Substitutions in a minibinder against an S-adenosylmethionine decarboxylase related protein

The target is an S-adenosylmethionine decarboxylase related protein from Acidaminococcus.

Target sequence: MIGKGTQAALDMYRCAEDVVFDKEKIRDILEEAADRFSLKELALYATENDEGDDFCFVMLCTNGHLFLHVFPTYGYVEADIFTLESGANPEQVAVFLRQEFGPDQSKLTTLKRGDYGSIKDMKPQRKKMVKTMRRAKNAGAKLKKFMTWKNTKE

Starting binder sequence: SLEEAKEAVSRILSASTLDELKELVKDYQRFARYVLENPPDGDDAEDVQELLIFMRSAIAGAMLARVLS

Co-folded model of the target and the binder:
């Protein structure tokens, strides 16, 4: 049920610590987003913290979804926002999430032609990518190994 | 590597139960954490980010389909 909608990916860097370490506050933020933007919530799933301090939230709505992956130690949040065309624009949801999470920097990528604002606003994030890419030379083999983990799923 | 990830996405789209999809969220979480801690070379970085975006969307869409059925 994804066909006629708009999708956006929001990456938020160095978010407020009092938010990203507080799963109940994040849950409240997502519930407020659903109420404010008329996302008709069916379910909210959160991963349990068992091997690390990062976690995911998946809010399923009849007219969209929110999928967040929160890394409190890094202050980093990846958010996937989908709304059907009859609902709010994902950019509006992204503005609300940025306000609530308080990042120093963010990057918004939309799957809608003609939206250029996110690319120009994202230049500072490229410098952080350079630090990340320095580690990538050492991690290529590990990434390949991880991508083949499917033999442990079933 | 990208082909193996595309195969994983295909399994997401063919997952048969909500419980299987919840386990896939945990698998996605571990994969995304690995990527963050072991970022790919610059040429592959955008491809991996697009894959992460697609995996999130595919999992959420499949979970919604199961909740509605």

All structures and binding effects here are model predictions, so experiments might show something different.

The first candidate carries Asp27→Glu in the binder's second helix, where the aspartate makes no lasting target contact. According to the prediction, it binds about as well as the starting design. The pose shifts, but the longer glutamate finds no steady partner either. The starting design remains the template, the best design so far, on which each candidate is built.

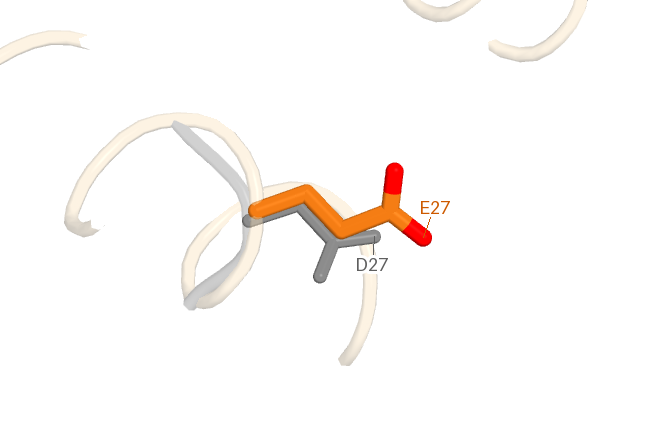
Asp27→Glu is shown with the old side chain gray and the new one orange; target residues, blue in close-ups, are too distant to be drawn here. The close-ups each come from a single predicted structure, whose polar contacts are dashed; the text follows the consensus of the predictions, so the two can differ.

Leu52→Lys, in the third helix, replaces a leucine that grazes the target's Glu78. Predicted affinity stands far above that of the template. The lysine forms a salt bridge with Glu78, while the pose shifts and binder Glu37 loses its hydrogen bond to target Tyr74. Giving the carboxylate a positive partner in place of a hydrocarbon probably explains the gain. This candidate becomes the template.

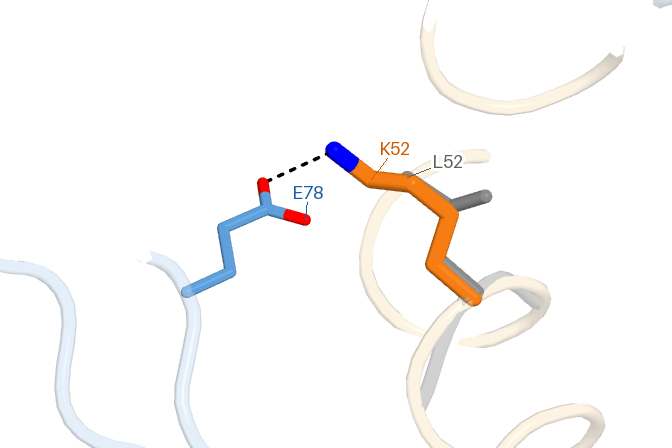
Leu52→Lys is shown with target Glu78.

Lys22→Tyr changes a second-helix residue that rests against target Tyr45. Modelled binding deteriorates sharply. The new ring still meets Tyr45, but the pose shifts and binder Val25 loses its own contact with that residue. A rigid ring may fit here less easily than a flexible lysine, and Lys22 stays.

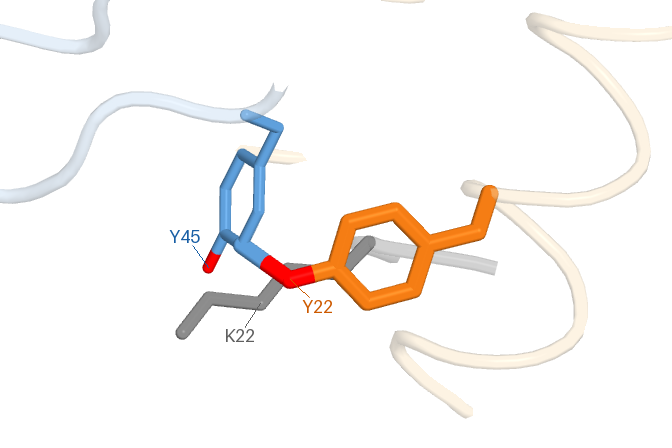
Lys22→Tyr is shown with target Tyr45.

Gln29→Met replaces a second-helix glutamine that hydrogen-bonds to target Thr47 and Asp54 and lies against Cys56 and His69. The model expects binding to hold. Methionine gives up the hydrogen bonds but, in a shifted pose, contacts target Thr47, Glu48, Asn49, Phe55, Cys56 and His69. Broader packing seems to offset the lost polar bonds. With no clear gain, the template keeps Gln29.

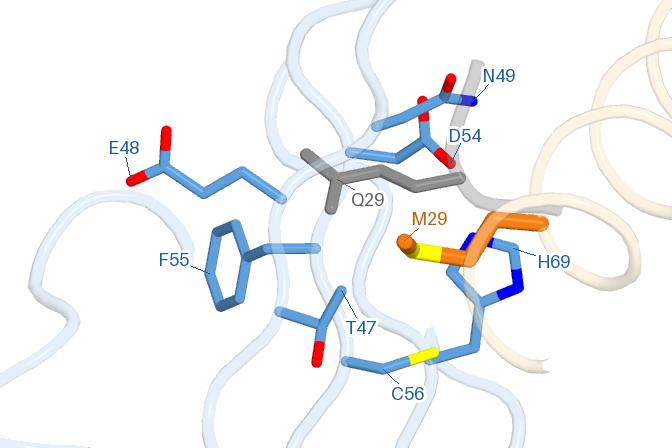
Gln29→Met is shown among target residues including Thr47, Asp54, Cys56 and His69.

Glu37→Asn alters a second-helix residue that now only brushes target Tyr74. The substitution is predicted to make the binder less potent than the template and is dropped. Asparagine hydrogen-bonds to Tyr74, and binder Ser57 to target Asp80, but binder Arg56 loses its salt bridge to Asp80. That loss may outweigh both new bonds.

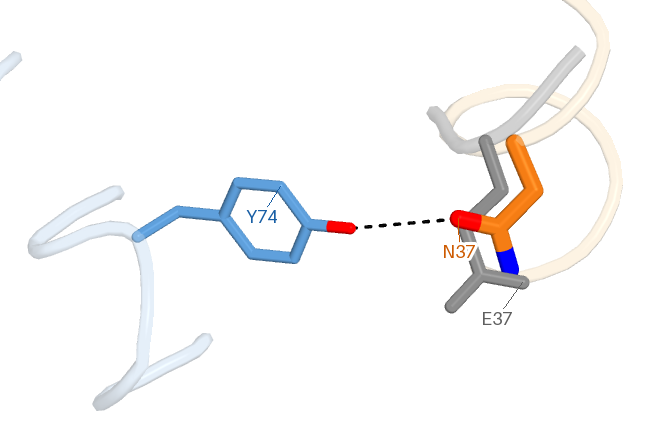
Glu37→Asn appears beside target Tyr74.

Lys52→Asp reverses the charge of the binder residue paired with target Glu78. According to the prediction, this candidate binds far worse than the template. The model cannot place it reliably, so its contacts are unknown. Repulsion between carboxylates would fit the series here, in which a positive side chain beats both a neutral and a negative one. Lys52 stays.

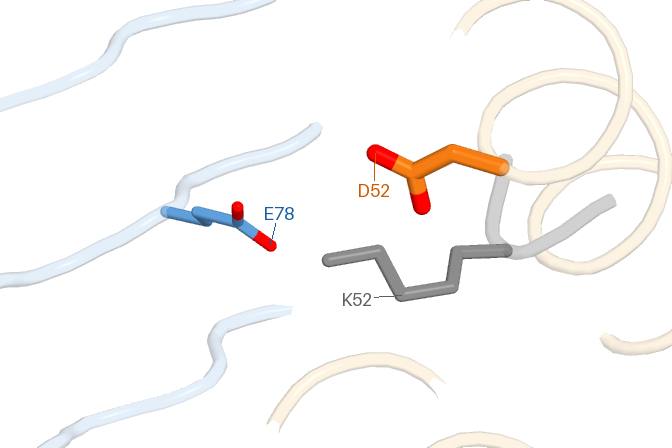
Lys52→Asp appears with target Glu78.

Leu51→Ile changes a third-helix residue lying against target Ala136. Computed affinity stands about level with the template's. Isoleucine keeps that contact, suggesting that either hydrophobic shape serves, and the template is unchanged.

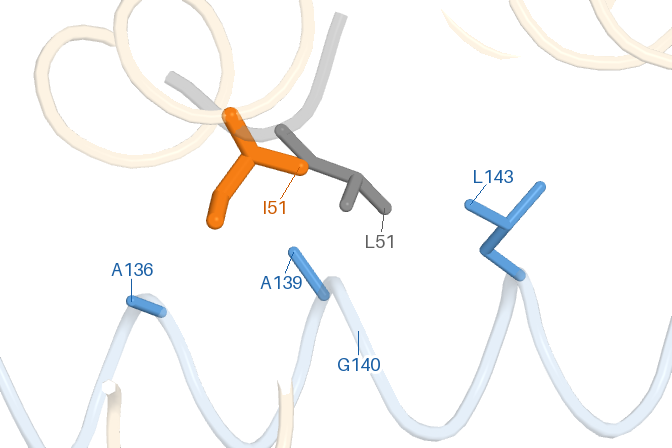
Leu51→Ile is shown with target Ala136, Ala139, Gly140 and Leu143.

Ser1→Met sits at the binder's amino terminus, where serine has no steady target partner. Predicted binding deteriorates, so Ser1 stays. Methionine gains a contact with target Lys137, which does not explain the decline.

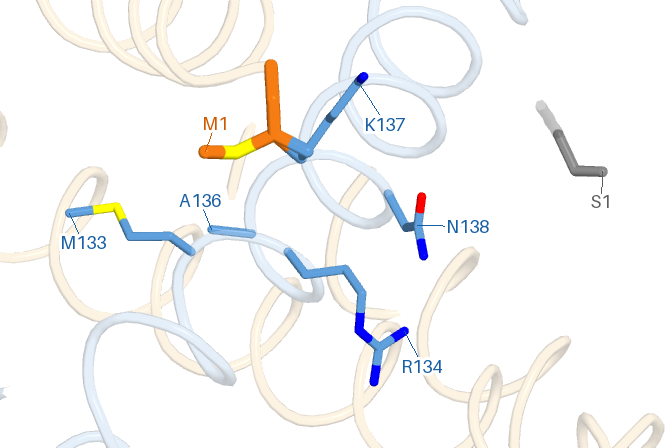
Ser1→Met is shown with target Lys137 and its neighbors.

Leu13→Val shortens a first-helix side chain that only skims target Met129. The model expects binding to rise. Valine makes no lasting target contact, so the interface offers no direct explanation, though the binder's own helices might fit together differently. Val13 joins Lys52 in the template.

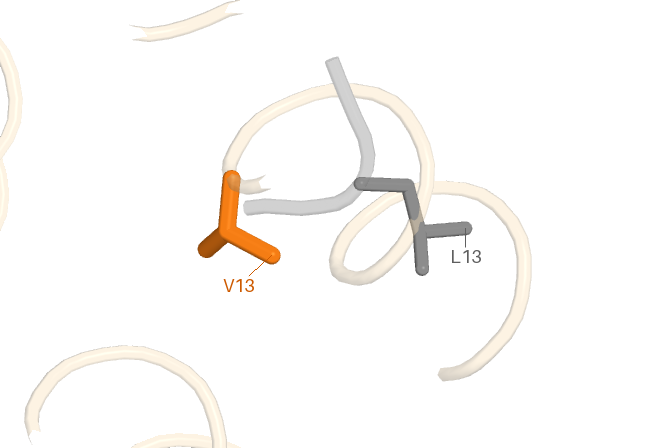
Leu13→Val is shown with no target residue near enough to draw.

Val25→Ser replaces a second-helix valine nestled among target Tyr45, Thr47, Cys56, Val58 and Phe67. It is predicted to leave the binder far less potent. Serine keeps only a glancing contact with Thr47, and binder Tyr28 loses its hydrogen bond to target Glu78. A small polar group probably leaves this largely hydrophobic patch unfilled. Val25 stays.

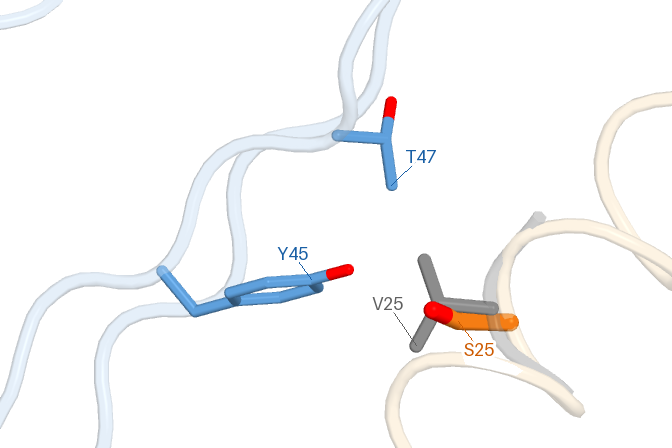
Val25→Ser appears with target Tyr45 and Thr47.

Ser57→Trp enlarges a third-helix residue that lightly touches target Gln7, His65 and Asp80. According to the prediction, this candidate binds better than the template. Tryptophan lies against target Gln7, Phe82, Arg113 and Tyr116. In the shifted pose, binder Ile53 adds a backbone hydrogen bond to target Gln7 and a contact with Thr109. The broad indole ring likely covers surface that serine cannot reach. Trp57 enters the template.

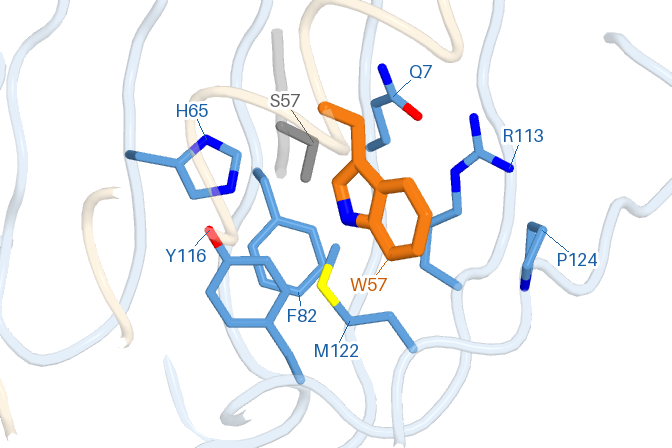
Ser57→Trp is shown among target residues including Gln7, Phe82, Arg113 and Tyr116.

Met63→Tyr changes a third-helix residue that presses on target Tyr45, Val58 and Leu60. Predicted affinity stands far below the template's. Tyrosine retains only Leu60, and as the pose shifts, binder Leu64 and Leu68 lose target Leu60 and Leu42, respectively. Flexible methionine probably follows this hydrophobic surface better than a stiff ring with a polar tip, and it is kept.

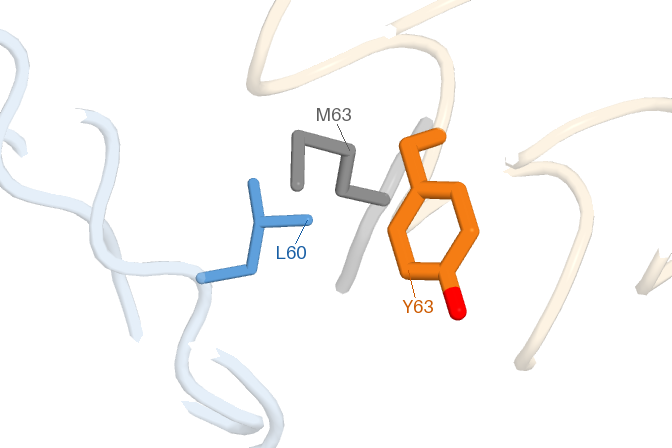
Met63→Tyr appears beside target Leu60.

Asp41→Glu lengthens a binder loop residue that has no stable target contact. Modelled binding deteriorates greatly, and Asp41 stays. Glutamate has no steady partner either, while the shifted pose adds a salt bridge from binder Arg30 to target Glu51. These contacts do not account for the loss; perhaps aspartate helps shape the loop.

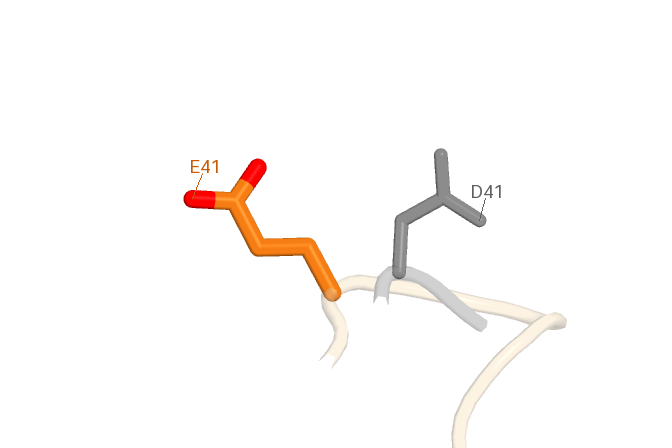
Asp41→Glu is shown with no target residue in drawing range.

Ala62→Trp replaces a third-helix alanine that just grazes target Tyr116. The model expects binding to fall steeply. Tryptophan finds no lasting target contact, and the pose shifts, separating binder Val25 from target Val58 and breaking the hydrogen bond between binder Gln29 and target Thr47. The bulk may disturb how the helices sit together. Ala62 stays.

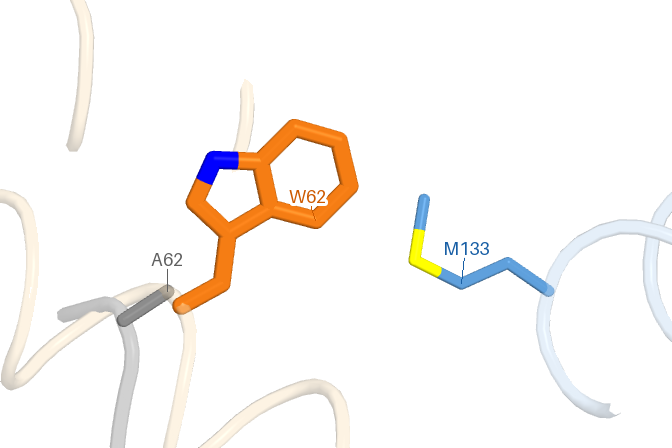
Ala62→Trp appears with target Met133.

Phe54→Tyr adds a hydroxyl to a third-helix ring that brushes target Arg113. The binder is predicted to remain about equally potent. Tyr54 and binder Glu7 now touch target Met122, and binder Trp57 reaches target Asp121. These extra contacts apparently add little, and the template keeps Phe54.

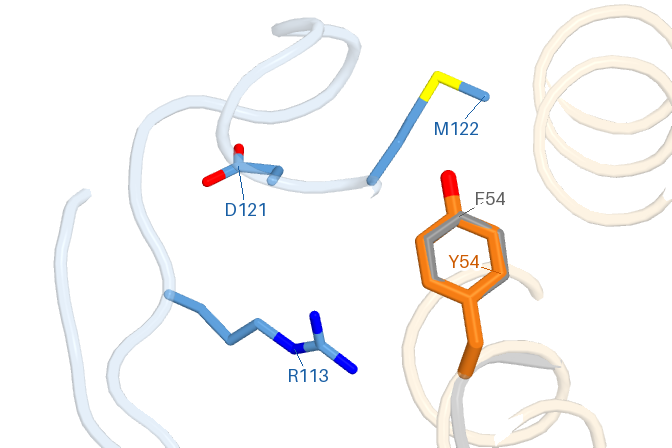
Phe54→Tyr is shown with target Arg113, Asp121 and Met122.

Val13→Ile enlarges the first-helix valine, which has no steady target partner. According to the prediction, this candidate binds much like the template. Isoleucine skims target Ile119 in a shifted pose. Valine and isoleucine both branch next to the backbone, unlike leucine, so shape may matter more here than target contact. Val13 stays.

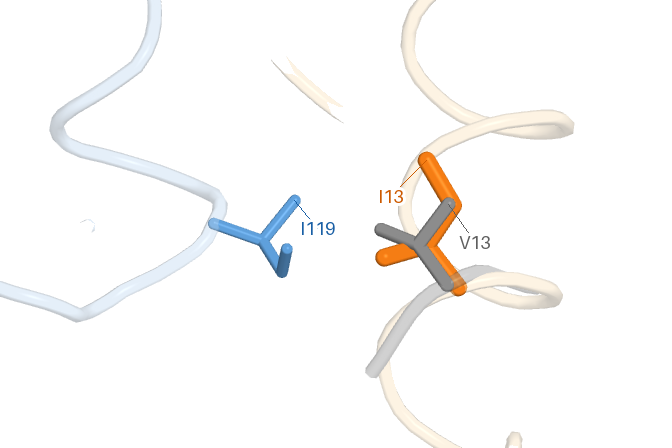
Val13→Ile appears beside target Ile119.

Glu37→Asp shortens the second-helix side chain that brushes target Tyr74. Computed affinity stands roughly level with the template's, and Glu37 stays. Aspartate hydrogen-bonds to Tyr74, as asparagine does, so that bond alone seems to bring no advantage. Keeping the negative charge may be why aspartate is the better tolerated of the two.

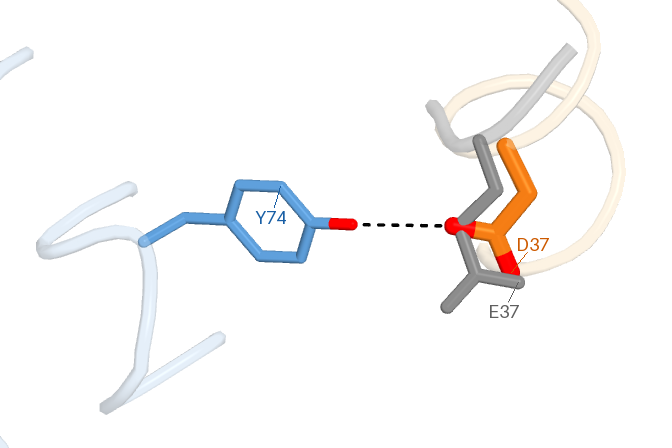
Glu37→Asp is shown with target Tyr74.

Ala58→Ile changes a third-helix alanine without a lasting target contact. Predicted binding deteriorates severely. Isoleucine also lacks a steady target partner, yet the binder adopts a different pose. As at position 62, a larger side chain may crowd the binder's own structure. Ala58 stays.

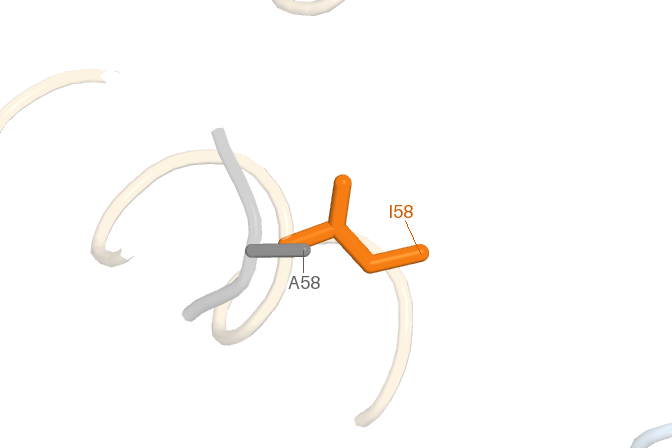
Ala58→Ile is shown with no target residue close enough to include.

Leu68→Lys, near the end of the third helix, replaces a leucine resting on target Leu42. The model expects binding to hold. In a shifted pose, lysine lies against target Thr62 and hydrogen-bonds to its backbone, plausibly making up for the lost hydrophobic contact. The template keeps Leu68.

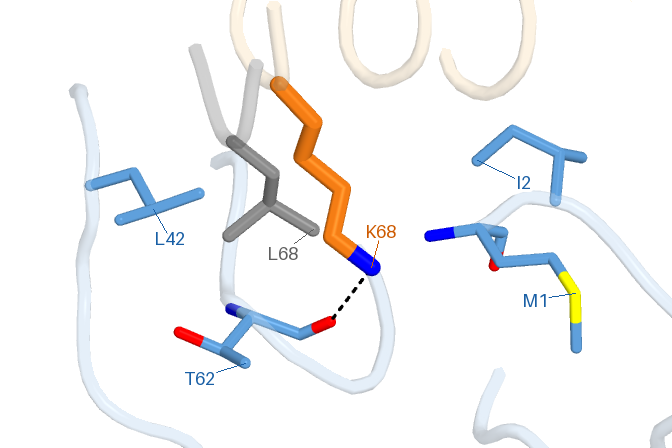
Leu68→Lys is shown with target Met1, Ile2, Leu42 and Thr62.

The best design overall combines Leu13→Val, Leu52→Lys and Ser57→Trp. It is predicted to bind far better than the starting design, with a confidently modelled interface.

Final binder sequence: SLEEAKEAVSRIVSASTLDELKELVKDYQRFARYVLENPPDGDDAEDVQELKIFMRWAIAGAMLARVLS

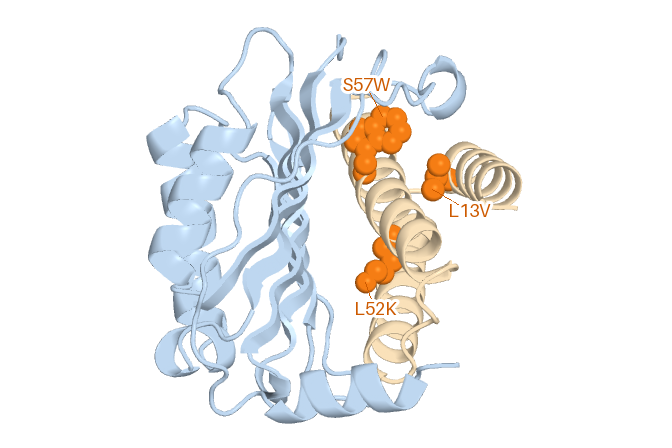
The final complex shows the target in pale blue, the binder in pale orange and the substituted side chains as orange spheres.

The predictions favor a binder that lays its second and third helices across the target's strands. They reward a positive side chain at binder position 52, which joins Arg56 and Tyr28 around target Glu78, and a large aromatic at position 57, reaching target Phe82, Arg113 and Tyr116. Hydrophobic contact around target Tyr45, Val58, Leu60 and Phe67 is best served, among the residues tried, by compact Val25 and flexible Met63 on the binder, with Lys22 alongside. Binder positions 29, 51, 54 and 68 each tolerate an alternative, and position 13 favors valine or isoleucine.

The predictions argue against a negative charge at binder position 52, a small polar residue at 25, tyrosine at 22 or 63, asparagine at 37 and methionine at 1. They also favor keeping the binder's Asp41, Ala58 and Ala62, where larger side chains are costly even though these residues hardly meet the target.